User: The target is 8-oxo-dGTP diphosphatase from Albimonas, possibly a single domain of it, and the binder is a nanobody.

Target: MTRHPGPLGPAQGDPDEAFALAAPWERPGEEAAAAVYAVDEAGRILMQLRDDLPGLAGAGRWSPFGGGVEPGETLREAAVREFLEETGLHLAPRGLVPWARAISGRASRMRLYTYLARLPAPAEAIRLGEGAGFALWTPRQMRAIPLTQALAEASLALAGRIEAGTLPPLD

Starting nanobody: EVQLQASGGGLVQAGGSLRLSCAASRSISDFIFMGWYRQAPGKQRELVASILNSGRTHYPDSVKGRFAISRDNAENTVYLQMNSLKPEDTAVYYCNTLLKGVGEFWGQGTQVTVSS

Modelled complex:
């Protein structure tokens, strides 16, 4: 019987320092969210168009797929769960690479943590669970679309790393 | 540490049905997700069904409407009902789970062979 070694347990969650600061880290709130920048073989970045609903942070802007961390979850677990809920695609927790952190512009000052991952299937396999839509953007296109404000610097930095060929190995 | 035991595979004629079981060695009431994957010779492993703790399920188009995933928390077991089987469903089927605060675990495969 072959078993995969267990990934990160509760005591082995990624520390804040594993994520590069994308913006000043001032007075972070108690709540956290985890999101994933999934990158395909061509260097395109999977992004979600946020619903244009009243009260939603970042409505009408592009962001990585993600959502709130639930009690008892690690950041990786939340990222994998939210990605699966929103796209129907499974990410291996061990394949996530910490990328950047920021604070939400909402009153809660939610801590936002982002990971990089290889997109595990073609875009045709995506079954969108929420949001107004999704797209795969080239790094050049990332500079021309409206990005969620809290993650704009993290998104543009990723585009720059892809263009420079300096992205850490994904997979 | 968690062990997953997949069973229920076998030989079946096209159009037939099989029910796979994935029994966990401990409680799975706190799973993030449970899933079934398959791998045919020379192909990449692919997801064929998943279920989130909320009860939401996901299926690729190749099996949608023919396969159904379900769970029995009292028995710590997840099932895959496979109906209207086709020869292209022939593969080794694997179950897995991501348990909240514990990690990801995979079962051993169970062979499904669909004859024409």
């Amino acid at each position: 019987m072959t078993r995969h070694p267990g990934p990160l347990g509760p005591a082995q969650g990624d520390p804040d320092e594993a994520f590069a600061l994308a913006a000043p880290w001032e007075r972070p709130g108690e709540e956290a969210a985890a999101a994933v920048y999934a990158v395909d073989e061509a260097g395109r970045i999977l992004m979600q168009l946020r619903d244009d609903l009243p009260g939603l942070a970042g409505a009408g802007r592009w962001s990585p797929f993600g959502g709130g961390v639930e009690p008892g979850e690690t950041l990786r677990e939340a990222a994998v769960r939210e990605f699966l809920e929103e796209t129907g695609l499974h990410l291996a927790p061990r394949g996530l690479v910490p990328w950047a952190r920021a604070i939400s512009g909402r009153a809660s000052r939610m801590r936002l943590y982002t990971y990089l991952a290889r997109l595990p299937a073609p875009a045709e396999a995506i079954r969108l669970g929420e949001g107004a839509g999704f797209a795969l953007w080239t790094p050049r296109q990332m500079r021309a679309i409206p990005l969620t404000q809290a993650l704009a610097e993290a998104s543009l930095a990723l585009a720059g790393r892809i263009e420079a060929g300096t992205l850490p190995p994904l997979d | 540490e968690v062990q997953l035991q997949a069973s229920g595979g076998g030989l079946v004629q096209a159009g037939g049905s099989l029910r796979l079981s994935c029994a966990a060695s401990r409680s799975i009431s706190d799973f993030i997700f449970m899933g079934w994957y398959r791998q045919a010779p020379g192909k990449q492993r692919e997801l064929v069904a998943s279920i989130l703790n909320s009860g939401r399920t996901h299926y690729p188009d190749s099996v949608k409407g023919r396969f159904a995933i379900s769970r029995d928390n009292a028995e710590n077991t997840v099932y895959l009902q496979m109906n209207s089987l086709k020869p292209e469903d022939t593969a080794v089927y694997y179950c897995n789970t991501l348990l909240k605060g514990v990690g990801e675990f995979w079962g051993q495969g169970t062979q499904v062979t669909v004859s024409s």

Where do they meet?

Advisor: The site is the target's helical stretch from Glu77 to Glu85 and the flanking loops, which carry Glu73 and His90. All three of the nanobody's CDR loops reach it, along with some framework. Numbering is sequential along each chain, with no antibody scheme. Every structure and outcome here is a computed prediction, not a measurement.

User: The first round is Leu52Lys/Asn96His/Gly103Leu. What happens?

Advisor: Leu52 in CDR2 rests against the target's Leu84 and Glu85, while CDR3's Asn96 and Gly103 graze target His90 and Glu77, respectively. Predicted affinity decreases, so the starting design remains the parent, the one each round builds on. No reliable pose emerges. A charge beside the target's hydrophobic Leu84 may be costly, but any of the edits could be responsible.

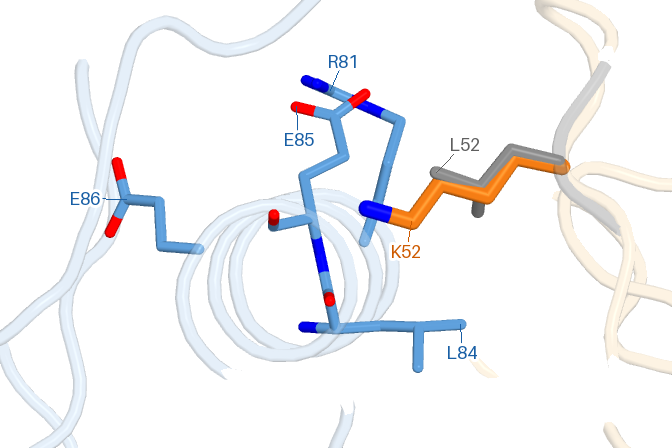
Leu52Lys laid onto the parent's pose, with the old side chain gray, the new one orange, and target Arg81, Leu84 and Glu85 blue. Only one of the repeated predictions is pictured each time, with dashes for its possible hydrogen bonds; only those that persist from model to model count as bonds in the text.

User: What about Gly101Pro?

Advisor: Gly101 in CDR3 hydrogen-bonds through its backbone to target Glu77. The variant is predicted to bind more weakly and is dropped. Its placement is uncertain, but proline lacks a backbone NH and restricts loop shape, so it probably cannot keep that bond.

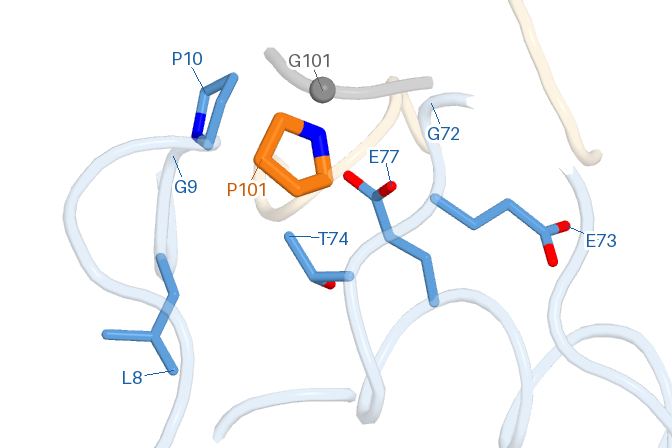
Gly101Pro laid onto the parent's pose, near target Gly72, Glu73 and Glu77.

User: And Phe33Tyr/Arg56Lys/Leu99Ile?

Advisor: Phe33 in CDR1 lies against target Leu84 and His90. Arg56 in CDR2 just brushes target Glu85, as CDR3's Leu99 does target Glu77. The combination ranks higher and becomes the parent.

Tyr33 keeps the ring's contacts, reaches target Val80 and hydrogen-bonds to His90. Lys56 hydrogen-bonds to the backbone of target Glu85, Ile99 stays peripheral, and binder Ile32 now meets target Glu77. The added hydrogen bonds may help, though no edit can be credited alone.

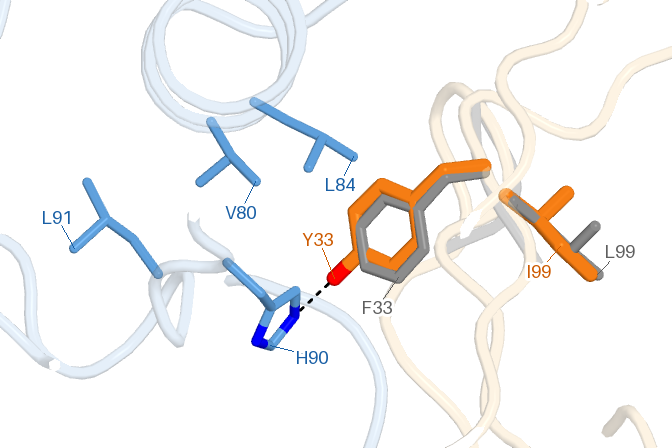
Phe33Tyr and Leu99Ile with target Val80, Leu84, His90 and Leu91.

User: What does Leu52Phe do?

Advisor: Leu52 sits on target Leu84 and Glu85. The edit is predicted to boost binding and is carried forward. Phe52 keeps those partners and adds target Arg81, suggesting that a larger hydrophobic side chain covers more of the helix, including the nonpolar stems of its charged residues.

The surroundings adjust too. Binder Tyr33 trades its packing against target Val80 and His90 for Arg81. Binder Glu104 and Trp106 settle against His90, while binder Tyr37 loses its hydrogen bond there.

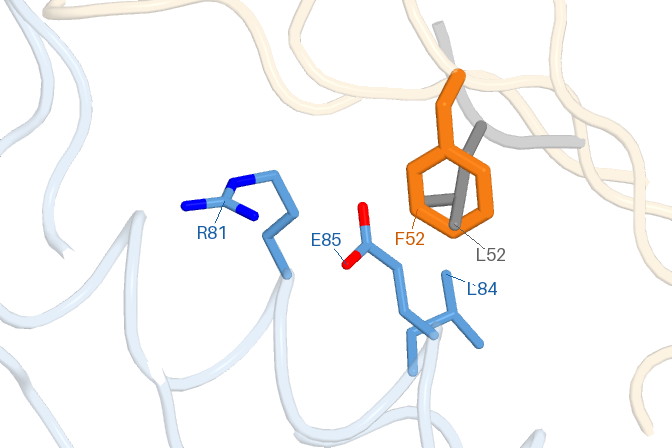
Leu52Phe with target Arg81, Leu84 and Glu85.

User: How does Tyr33Asn/Phe52Ile/Glu104Gln fare?

Advisor: Both rings cover target Arg81 and Leu84, with Phe52 also on Glu85. Glu104 in CDR3 hydrogen-bonds to target His90 and touches Pro93. Predicted affinity decreases sharply, and the parent stays. There is no dependable pose to inspect. Removing both rings plausibly uncovers the helix, but that cannot be separated from losing the charge at binder position 104.

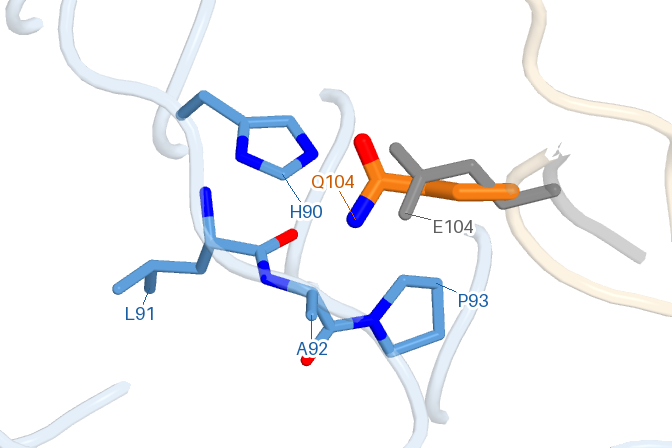
Glu104Gln laid onto the parent's pose, near target His90 and Pro93.

User: What about Asn96Ser?

Advisor: Asn96 only skims target His90. This variant ranks far lower, has no trustworthy pose and is discarded. So faint a contact does not explain the loss; the asparagine may instead support the shape of CDR3 from its base.

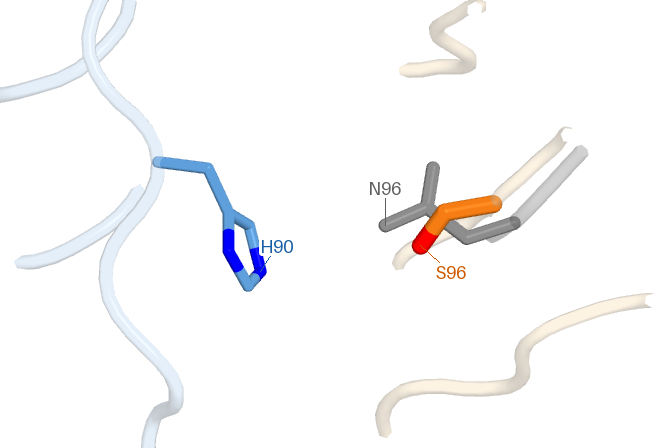
Asn96Ser with target His90.

User: And Gly101His?

Advisor: Gly101 offers its backbone hydrogen bond to target Glu77. Predicted affinity is essentially unchanged, so the parent keeps glycine. His101 preserves that bond and adds another to the backbone of target Gly72. Binder Leu98 gains contact with target Pro93, while binder Ile32 loses target Glu73. Set beside proline, this suggests the position accepts a side chain provided the backbone bond survives.

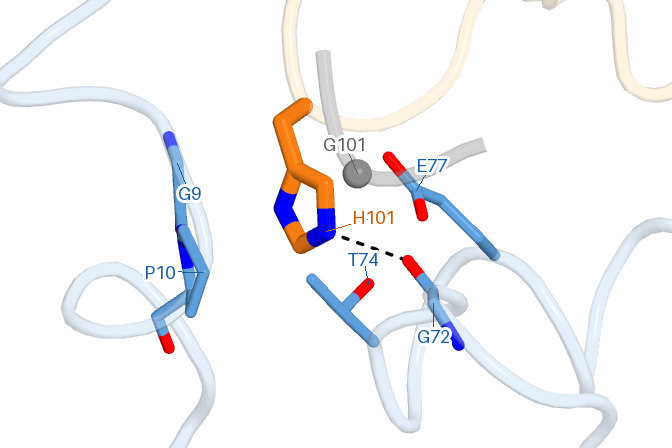
Gly101His with target Gly72, Thr74 and Glu77.

User: What happens with Phe52His?

Advisor: Phe52 spans target Arg81, Leu84 and Glu85. Histidine is predicted to diminish binding greatly and is not kept. The complex cannot be placed with confidence. A ring alone seems insufficient: histidine is smaller and more polar, and probably a poor cover for Leu84.

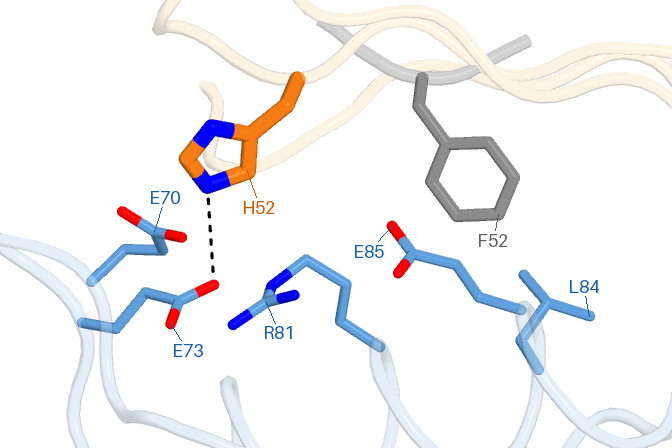
Phe52His with target Glu73, Arg81, Leu84 and Glu85.

User: And with Phe52Met?

Advisor: This replaces the same ring on target Arg81, Leu84 and Glu85. It ranks about level with the parent, which keeps Phe52. Met52 reaches the same residues in a shifted pose. Binder Tyr33 moves from target Arg81 back to Val80 and His90, binder Tyr37 replaces Glu104 in hydrogen-bonding to His90, and binder Ile32 leaves target Glu73. Hydrophobic reach appears to matter more here than aromaticity.

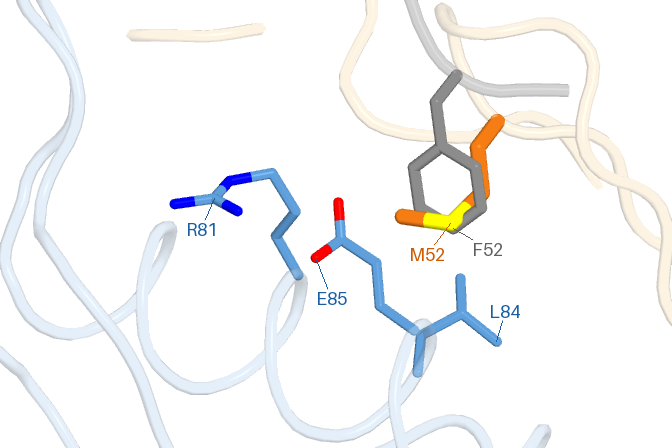
Phe52Met with target Arg81, Leu84 and Glu85.

User: How does Leu98Phe fare?

Advisor: Leu98 in CDR3 leans on target Glu77. The variant is predicted to bind far more weakly, so leucine stays. With no convincing pose, the cause is a guess, but a rigid, bulkier ring may not fit between CDR3 and the helix.

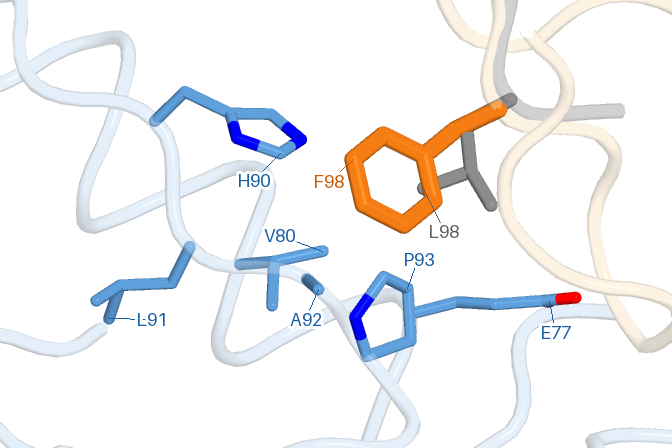
Leu98Phe laid onto the parent's pose, near target Glu77, Val80, His90 and Pro93.

User: What does Asn96Val do?

Advisor: Asn96 has just its glancing contact with target His90. Predicted affinity decreases steeply, no clear pose results, and the parent stands. Small polar serine and branched hydrophobic valine both fall short, which fits a structural role for the asparagine's amide that the interface contacts do not reveal.

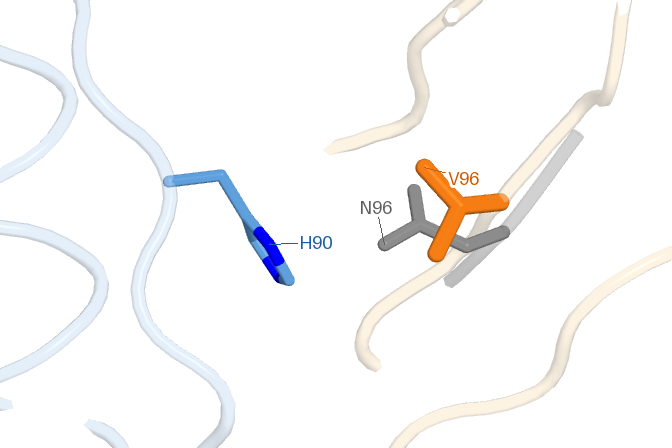
Asn96Val with target His90.

User: What about His58Ile?

Advisor: In the parent, CDR2's His58 lightly touches target Gly88 and Arg127. This variant is predicted to bind far more tightly and becomes the parent. Ile58 presses against target Leu84, and the binder's framework Leu47 joins it. With binder Tyr33 and Phe52 already there, the likely benefit is a fuller hydrophobic enclosure that shields the target's leucine from water.

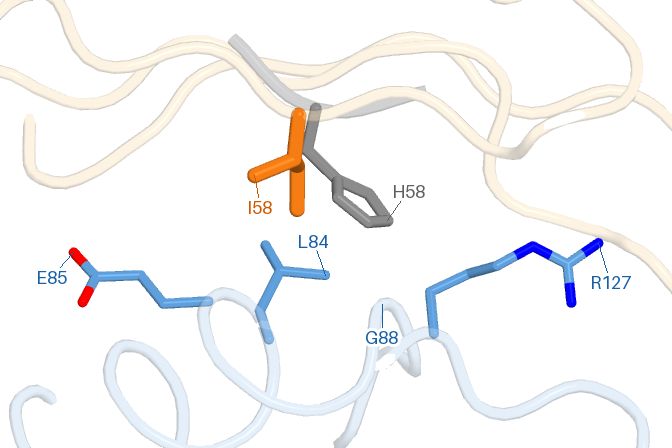
His58Ile with target Leu84, Glu85, Gly88 and Arg127.

User: And Val102Ser?

Advisor: Val102 in CDR3 grazes target Leu8 and Glu77. The ranking hardly moves, and the edit is not adopted. Ser102 brushes only Glu77, so this side chain probably contributes little to the interface.

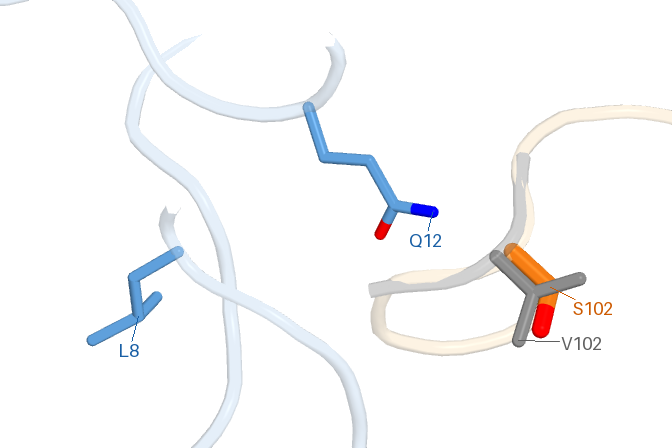
Val102Ser with target Leu8 and Gln12.

User: What happens with Ile32Leu?

Advisor: Ile32 in CDR1 lies across target Glu73, Glu77 and Arg81. Predicted affinity holds about steady, and the parent is retained. Leu32 covers the same residues, as might be expected of an isomer. Binder Asn53 gains a hydrogen bond to target Glu70, and binder Lys56 gains packing and a salt bridge with target Glu85. These bring no evident benefit, perhaps because water competes for such polar groups.

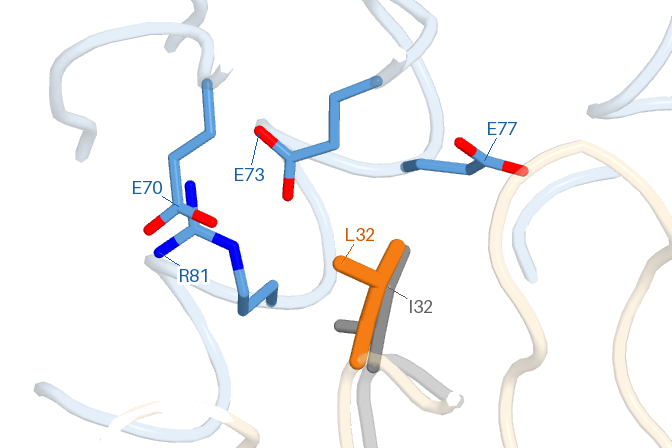
Ile32Leu with target Glu70, Glu73, Glu77 and Arg81.

User: How does Tyr33Glu fare?

Advisor: Tyr33 rests on target Arg81 and Leu84. The variant ranks much lower and is set aside, its pose unresolved. Although glutamate could in principle pair with Arg81, losing the ring and putting a charge beside Leu84 probably costs more.

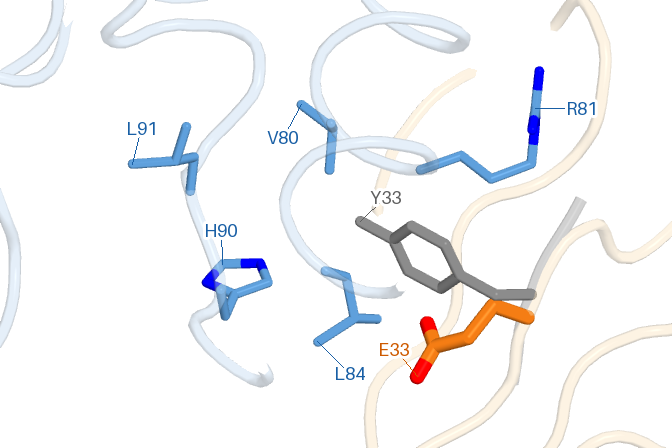
Tyr33Glu with target Val80, Arg81, Leu84 and His90.

User: Which design is best overall?

Advisor: The one carrying Phe33Tyr/Leu52Phe/Arg56Lys/His58Ile/Leu99Ile. It ranks far higher than the starting nanobody, and its interface is confidently predicted.

Its sequence: EVQLQASGGGLVQAGGSLRLSCAASRSISDFIYMGWYRQAPGKQRELVASIFNSGKTIYPDSVKGRFAISRDNAENTVYLQMNSLKPEDTAVYYCNTLIKGVGEFWGQGTQVTVSS

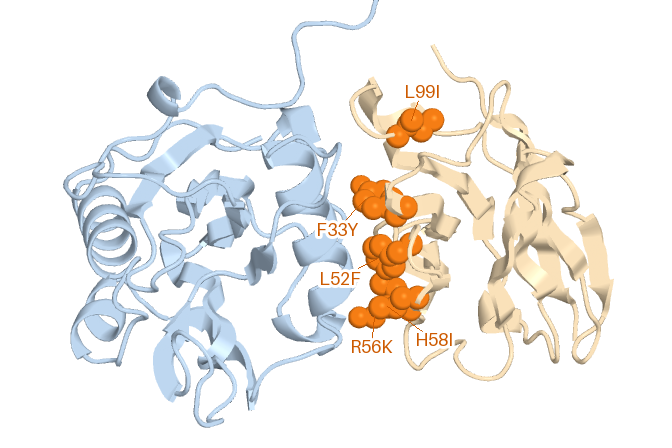
The whole final complex, with the target pale blue, the binder pale orange and side chains that differ from the start as orange spheres.

User: So what does this target want from a binder?

Advisor: The predictions favor hydrophobic cover around target Leu84, supplied by the binder's Tyr33, Leu47, Phe52 and Ile58. That means an aromatic ring at 33, a nonpolar side chain with good reach at 52, such as phenylalanine or methionine, and isoleucine over histidine at 58.

Around target Glu77, they favor a binder with isoleucine or leucine at 32, leucine at 98 and an available backbone NH at 101. Binder Tyr37, Glu104 and Trp106 meet target His90, and binder Lys100 hydrogen-bonds to the backbone of target Pro71, though no round isolates these residues.

The predictions argue against glutamate at binder position 33, polar side chains at 52, a bulky ring at 98 and proline at 101. They also favor keeping binder Asn96, however little of the target it touches.